# Designing a nanobody against a DUF2283 protein

## The target and its site

The target is a DUF2283 domain-containing protein from Methanococcoides, or possibly one domain of it. The binder is a nanobody (VHH) of 113 residues.

Target sequence: MSGRKGNRESGEHDYDSLNDTFYTYINGRKYNSSLILGDIILDLNEDNELVGFEILDASKRFGISKHELLTPIELVYDISISNGKLIVSLKLTVMKRNHPLARSISVTGANDMNLSPSSSTFALA

Starting binder: DVQLQASGGGSVQAGGSLRLSCVASQNLDSFPRMGWYRQVPGSQRERVALISKDDSIYAGSVEGRFTISRDNAKNSIYLQMNNLKPEDSAVYYCRANIGRYYWGQGTQVTVSS

Backbone model:
């Protein structure tokens, strides 16, 4: 069982450098539905908890080169609700020349799926 | 392990139509997304269309001409390609993602002037 304080989950990831798509998936959670927020797609289970997400045009969205996206270290996500609006923030850390490089993106949208606030860290390396 | 089998490619004159099929080895509801990509030799693969249970996304170059669809009874997705242009000539690949990306073998589409 993953610990609760400082949540850090073992995640799978795949980066398709030819198509510039970055995909993450939380082990042990079963997919049910998706919520599309522009170039960021949230994958949810039956309880509307996050099981993964996909970022289209990932190098452009993060401002990170395709080469750097081949060596991800971790991804921190934060899902919050403010005035009924869903706010999704992602911080991706990659390894660049033996130094970590982190970049953050966020997107807002309607909370059509009634998501609850949550945050966690995916260990990618 | 996920297996994807693409078919339906062929040769057609410009303005014609083709329908591509991709059969998956398991129920489509288990995949967050499936889609079609295409590649011209010497170029990178490009996204053509993606489909989830509830939504579809198209590249701007094919919007209005191509339609992606799914048939859960046949574990298949389709790409209906209408008003084909020589620029649509490519090897078309289907892709699915669950835990990671899985690719089918390509099917050749050739559109002549």
């Amino acid at each position: 069982m993953s610990g609760r304080k400082g949540n850090r989950e073992s995640g799978e990831h795949d980066y398709d450098s030819l198509n510039d798509t970055f995909y993450t998936y939380i082990n042990g959670r079963k997919y049910n539905s998706s919520l599309i927020l522009g170039d960021i797609i949230l994958d949810l289970n039956e309880d509307n908890e996050l099981v993964g997400f996909e970022i289209l045009d990932a190098s452009k969205r993060f401002g990170i080169s395709k080469h750097e996206l081949l060596t991800p270290i971790e991804l921190v996500y934060d899902i919050s609700i403010s005035n009924g609006k869903l706010i999704v923030s992602l911080k991706l850390t990659v390894m660049k020349r033996n130094h970590p490089l982190a970049r953050s993106i966020s997107v807002t949208g309607a909370n059509d799926m009634n998501l609850s606030p949550s945050s966690s860290t995916f260990a990618l390396a | 392990d996920v297996q994807l089998q693409a078919s339906g490619g062929g040769s057609v004159q410009a303005g014609g139509s083709l329908r591509l099929s991709c059969v998956a080895s398991q129920n489509l509801d288990s995949f967050p997304r499936m889609g079609w990509y295409r590649q011209v030799p010497g170029s990178q693969r490009e996204r053509v269309a993606l489909i989830s249970k509830d939504d579809s996304i198209y590249a701007g170059s094919v919007e209005g001409r191509f339609t992606i669809s799914r048939d859960n009874a046949k574990n298949s997705i389709y790409l209906q390609m209408n008003n084909l242009k020589p620029e649509d000539s490519a090897v078309y690949y289907c892709r699915a993602n669950i835990g990671r990306y899985y690719w089918g073998q390509g099917t050749q589409v050739t559109v002549s002037s």

The site lies mostly on target strands, which present acidic residues (D14, D16, D43, E54), tyrosines (Y15, Y23, Y25) and aliphatic side chains (I36, I41, L56). Target loops add residues such as N19 and Y31. Numbering runs sequentially along each chain, with no antibody scheme.

All structures and outcomes here are computed, not measured, and real binding may differ.

At the start, the binder's CDR1 rests P32 against target Y31 and D43, while its R33 forms salt bridges with target D43 and E54. In CDR2, D55 lies against target I36. In CDR3, R95 pairs with target E54, and Y101 reaches target D14, D16, T21, Y23 and E54. Each trial makes replacements in the baseline, the best design so far.

## Trial 1: G99→R

Predicted affinity for the target improves after G99→R. Glycine at this CDR3 position only grazes target E12, Y23 and Y25, whereas arginine settles against Y25. Its long side chain probably supplies a surface for the aromatic ring that glycine lacks. This variant becomes the baseline.

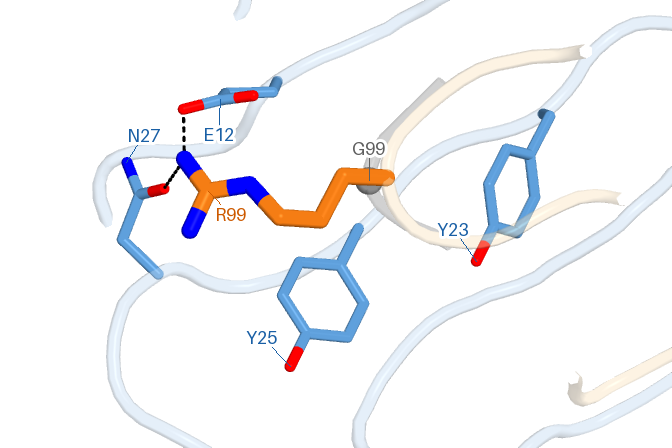
G99→R near target E12, Y23 and Y25, with the old side chain in gray, the new one in orange and target residues in blue. Throughout, dashed lines are the polar contacts of just the one model drawn; the discussion ignores those that don't recur across predictions.

## Trial 2: N97→R

The N97→R variant is predicted to bind more weakly than the baseline. Like asparagine, arginine at this CDR3 position lies against target Y23, and it adds salt bridges to D14 and E54. However, binder R95 loses its bridge to E54, R100 leaves D14, and P32 loses a backbone hydrogen bond to target Y31. A long, charged side chain here seems to disturb its neighbors, despite the complementary charge. N97 stays.

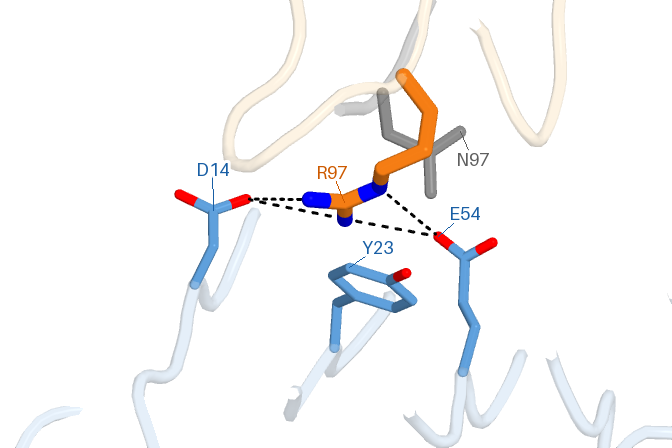
N97→R with target D14, Y23 and E54.

## Trial 3: P32→F/R99→L

With P32→F/R99→L, predicted binding drops sharply. Phenylalanine in CDR1 keeps proline's contacts with target Y31 and D43 and also reaches Y23, while leucine still meets Y25. Binder N97 and Y101 both lose their packing against Y23, and R95 loses a salt bridge to target D16. The new ring may displace CDR3 from Y23, but the two replacements cannot be judged separately. Neither is kept.

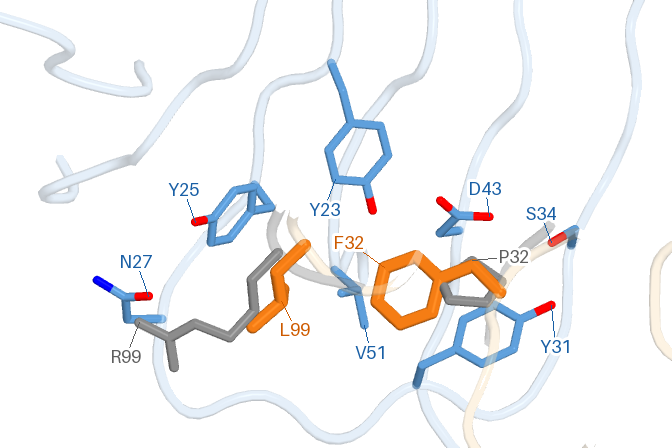
P32→F/R99→L with target residues including Y23, Y25, Y31 and D43.

## Trial 4: D55→G/N97→D

The binder bearing D55→G/N97→D underperforms the baseline in the prediction. Glycine gives up the CDR2 contact with target I36, and aspartate puts a negative charge near target E54 where asparagine packed against Y23. Lost packing and charge repulsion are both plausible costs, in unknown shares. The baseline stands.

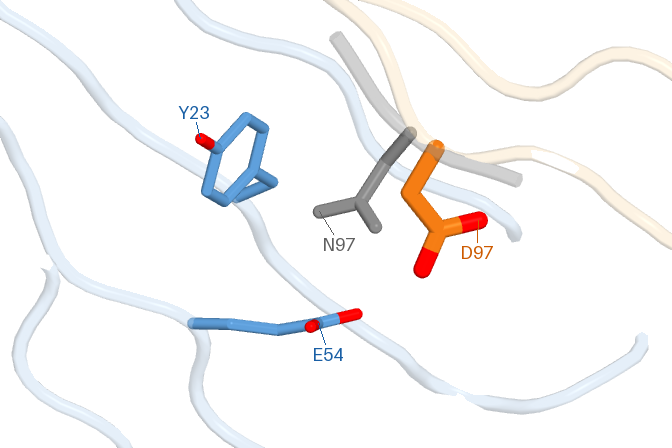
N97→D with target Y23 and E54.

## Trial 5: L50→S/R99→H

Following L50→S/R99→H, the modelled complex shows impaired binding. Leucine in CDR2 makes a hydrophobic contact with target L56 that the small, polar serine does not maintain. Histidine preserves packing against target Y25. Binder D55 also leaves target I36, and R33 loses a hydrogen bond to target S34. This suggests a loosened CDR2 side of the interface, though histidine may contribute to the loss. Both replacements are dropped.

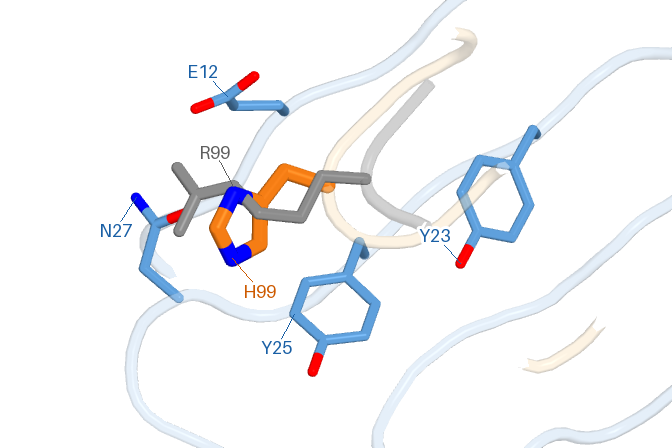
R99→H with target E12, Y23, Y25 and N27.

## Trial 6: R33→N/R100→I

Set against the baseline, the R33→N/R100→I variant is expected to bind far more weakly. Asparagine in CDR1 hydrogen-bonds to target S34, D43 and E54, but loses arginine's salt bridges and its packing against I41. Isoleucine in CDR3 still touches target D14. Removing positive charges beside acidic residues is a likely cause, although neither replacement is isolated. Both arginines stay.

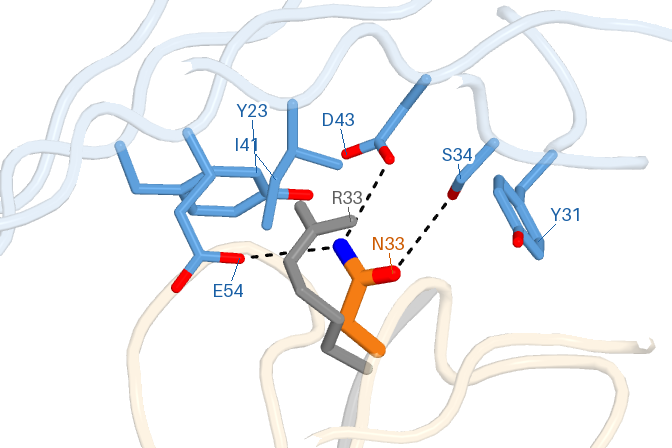
R33→N with target residues including S34, I41, D43 and E54.

## Trial 7: R100→P

Computed affinity is reduced after R100→P. Arginine lies against target D14, whereas proline holds no lasting contact. Binder R99 now reaches D14, but N97 leaves target Y23 and R95 loses its hydrogen bond to target T21. Proline restricts the backbone, so it may reshape CDR3 as well as remove a contact. The baseline keeps R100.

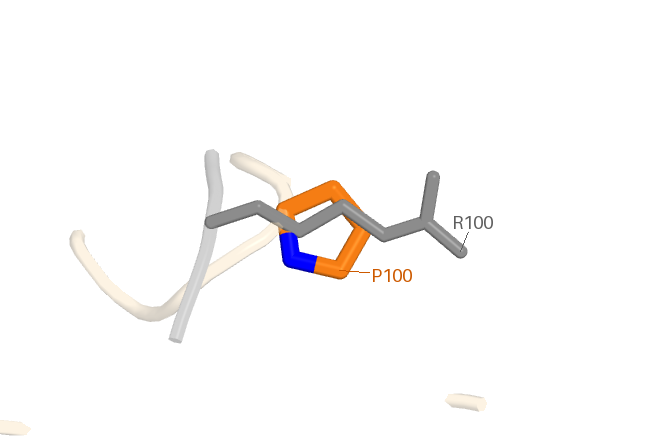
R100→P with the old binder laid onto the new pose and no target residue near enough to draw.

## Trial 8: R95→A

For R95→A, predicted binding is on par with the baseline. Alanine gives up this CDR3 arginine's salt bridges to target D16 and E54 and its hydrogen bond to T21. Binder Y101 also loses contact with target D14 and D16, while N97 gains a hydrogen bond to E54. Salt bridges can be worth little overall, perhaps because charged groups must shed water to form them. With no gain, R95 stays.

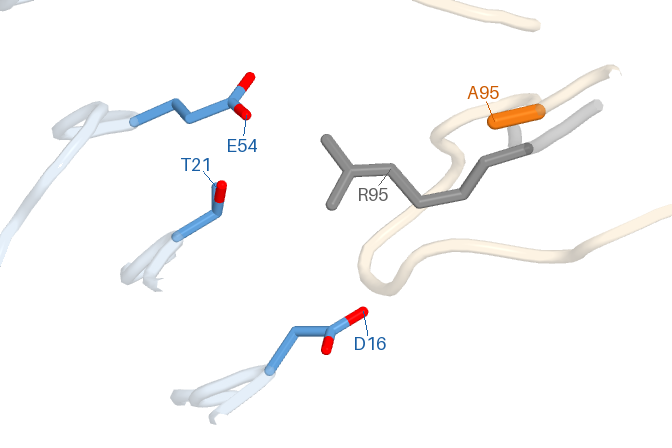
R95→A with target D16, T21 and E54.

## Trial 9: F31→I/S56→A

With F31→I/S56→A, predicted binding goes up. Binder position 31, in CDR1, only brushes target Y31 before and after, and position 56, in CDR2, makes no stable contact in either form. Elsewhere, binder N97 gains a hydrogen bond to target E54, and Y101 adds packing against Y15 and a hydrogen bond to the T21 backbone, while P32 leaves target D43. The effect appears indirect and cannot be assigned to either replacement. Both enter the baseline.

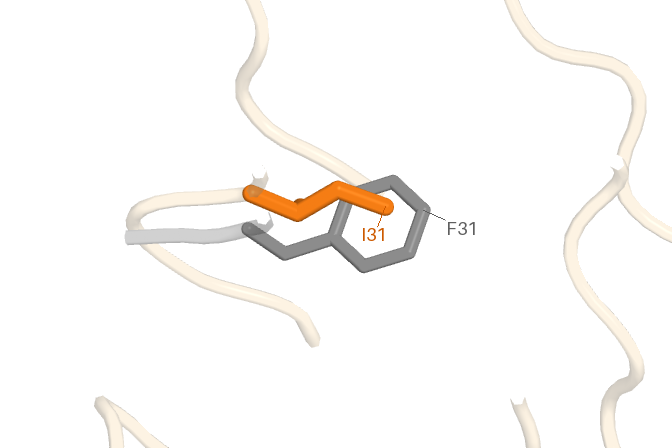
F31→I, with no target residue near enough to draw.

## Trial 10: I98→V

The binder bearing I98→V is predicted to perform like the baseline. Both side chains at this CDR3 position just skim target Y23, so removing one carbon probably costs little. I98 is retained.

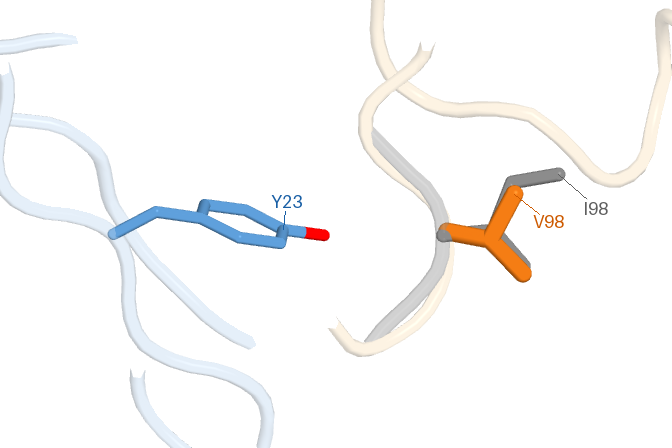
I98→V beside target Y23.

## Trial 11: I57→V

Following I57→V, the complex shows weaker predicted binding. Both residues at this CDR2 position pack against target I36, so the contacts alone do not explain the loss. The shorter valine may fill this hydrophobic spot less completely. I57 stays.

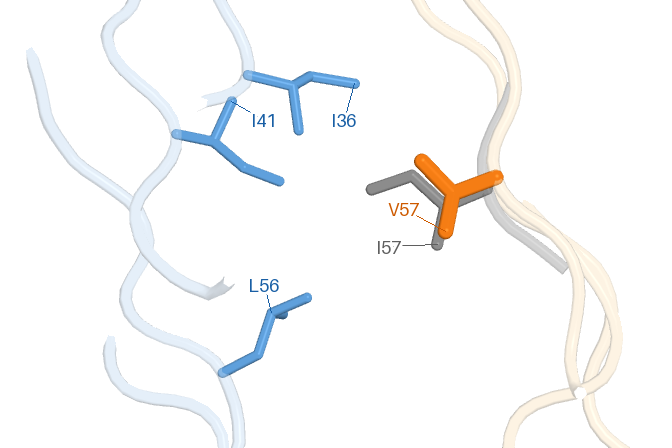
I57→V with target I36, I41 and L56.

## Trial 12: N97→P

Compared with the baseline, the N97→P variant has far weaker predicted binding. Asparagine packs against target Y23 and hydrogen-bonds to E54. With proline, the complex cannot be modelled reliably, so its contacts are uncertain. Proline's constrained backbone and missing amide hydrogen may be incompatible with this CDR3 conformation. The replacement is discarded.

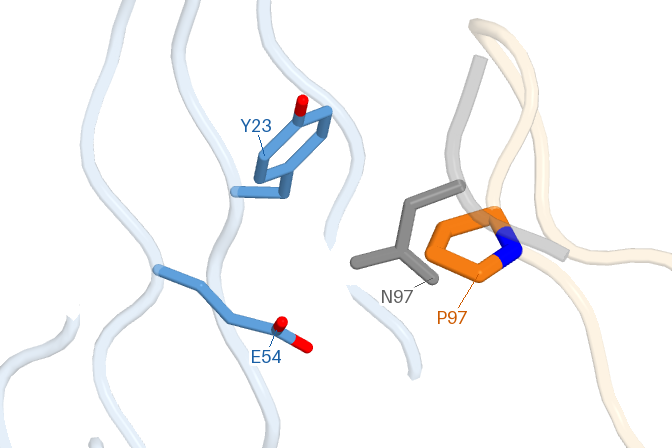
N97→P with target Y23 and E54.

## Trial 13: D29→A

Predicted affinity is essentially unchanged after D29→A. This CDR1 position has only glancing contact with target Y31 in either form, and its charge seems to matter little. The baseline keeps D29.

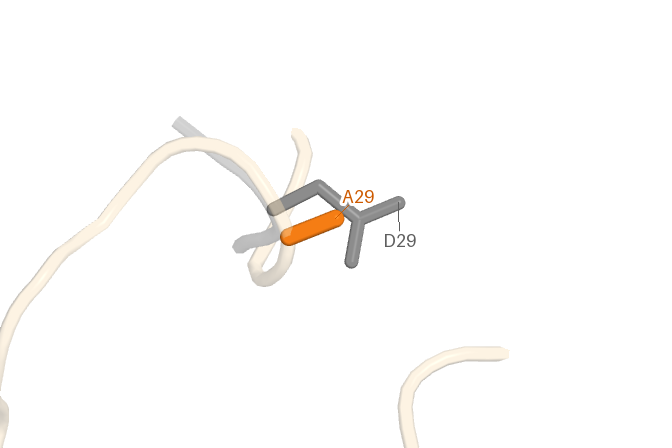
D29→A, with no target residue near enough to draw.

## Trial 14: R95→L

The R95→L variant is expected to bind about as well as the baseline. Like alanine, leucine forfeits the contacts with target D16, T21 and E54. Binder Y101 again leaves target D14, while binder R47 gains a salt bridge to target D57. Two different replacements now suggest that the interface can manage without this arginine. Neither improves on it, so R95 remains.

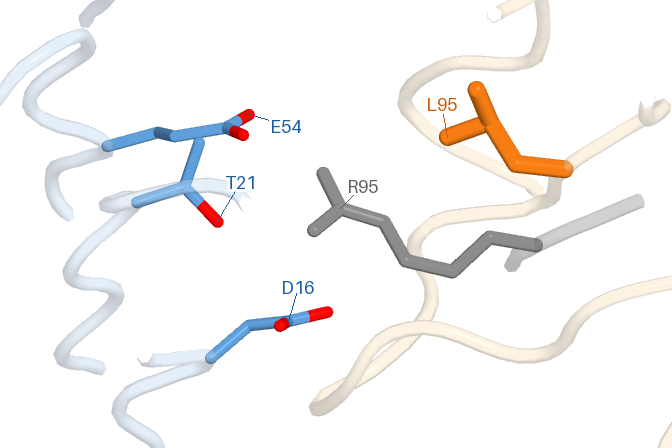
R95→L with target D16, T21 and E54.

## Trial 15: R99→G

With R99→G, computed binding goes down. Arginine in this baseline lies against target E12 and Y25, while glycine makes only marginal contact with Y23 and Y25. The reversal agrees with trial 1 and supports the value of a substantial side chain here. R99 stays.

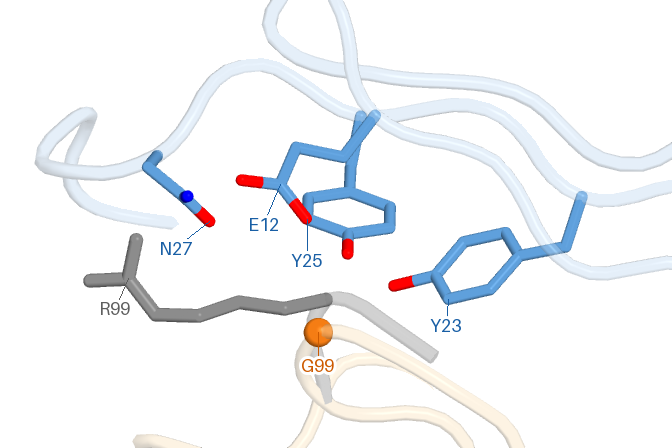
R99→G with target E12, Y23, Y25 and N27.

## Trial 16: N97→L

The binder bearing N97→L outperforms the baseline by a large predicted margin. Leucine keeps the contact with target Y23 and packs against E54 instead of hydrogen-bonding to it. The gain comes even though binder P32 and Y101 lose hydrogen bonds to target Y31 and the T21 backbone, respectively. Given the results with arginine, aspartate and proline, this spot appears to suit an uncharged, hydrophobic side chain that leaves the backbone unconstrained. The variant becomes the baseline.

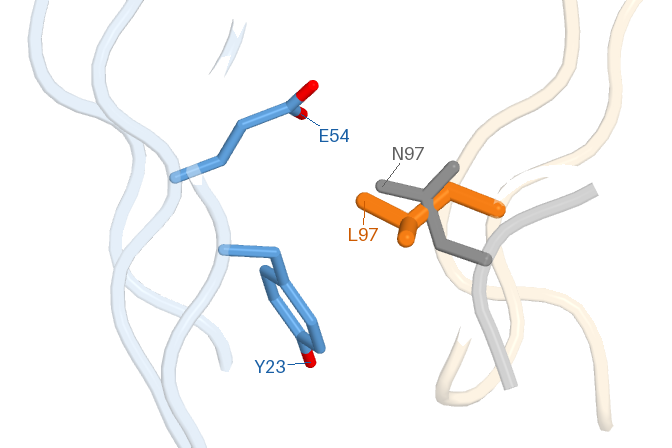
N97→L with target Y23 and E54.

## The resulting design

The best design overall carries F31→I/S56→A/N97→L/G99→R. It is predicted to bind far better than the starting nanobody, and its interface is modelled with confidence.

Final binder: DVQLQASGGGSVQAGGSLRLSCVASQNLDSIPRMGWYRQVPGSQRERVALISKDDAIYAGSVEGRFTISRDNAKNSIYLQMNNLKPEDSAVYYCRALIRRYYWGQGTQVTVSS

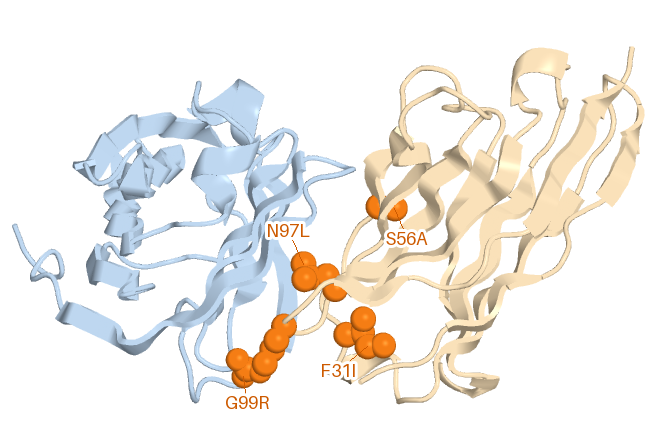
The whole final complex, with the target in pale blue, the binder in pale orange and side chains that differ from the start as orange spheres.

## What this target wants from a binder

The predictions favor a CDR3 that packs against the target's tyrosines: leucine at binder position 97 against Y23 and E54, and arginine at 99 against Y25. They also support keeping R100 beside target D14. Binder Y101 contacts a broad stretch of the site, although no trial tests its replacement.

In CDR2, the predictions favor isoleucine over valine at 57, against target I36. Paired replacements give less direct support for binder L50 against target L56, D55 against I36, P32 against Y31, and R33 bridging D43 and E54. Binder I31 and A56 are favored as a pair, while positions 29, 95 and 98 tolerate the replacements tried.

The models argue against proline at binder positions 97 and 100, glycine at 99, and charge at 97, with the evidence clearer for arginine than for aspartate. Although this site is acidic, an extra salt bridge does not guarantee better predicted binding, and the largest gain comes from a well-placed hydrophobic side chain.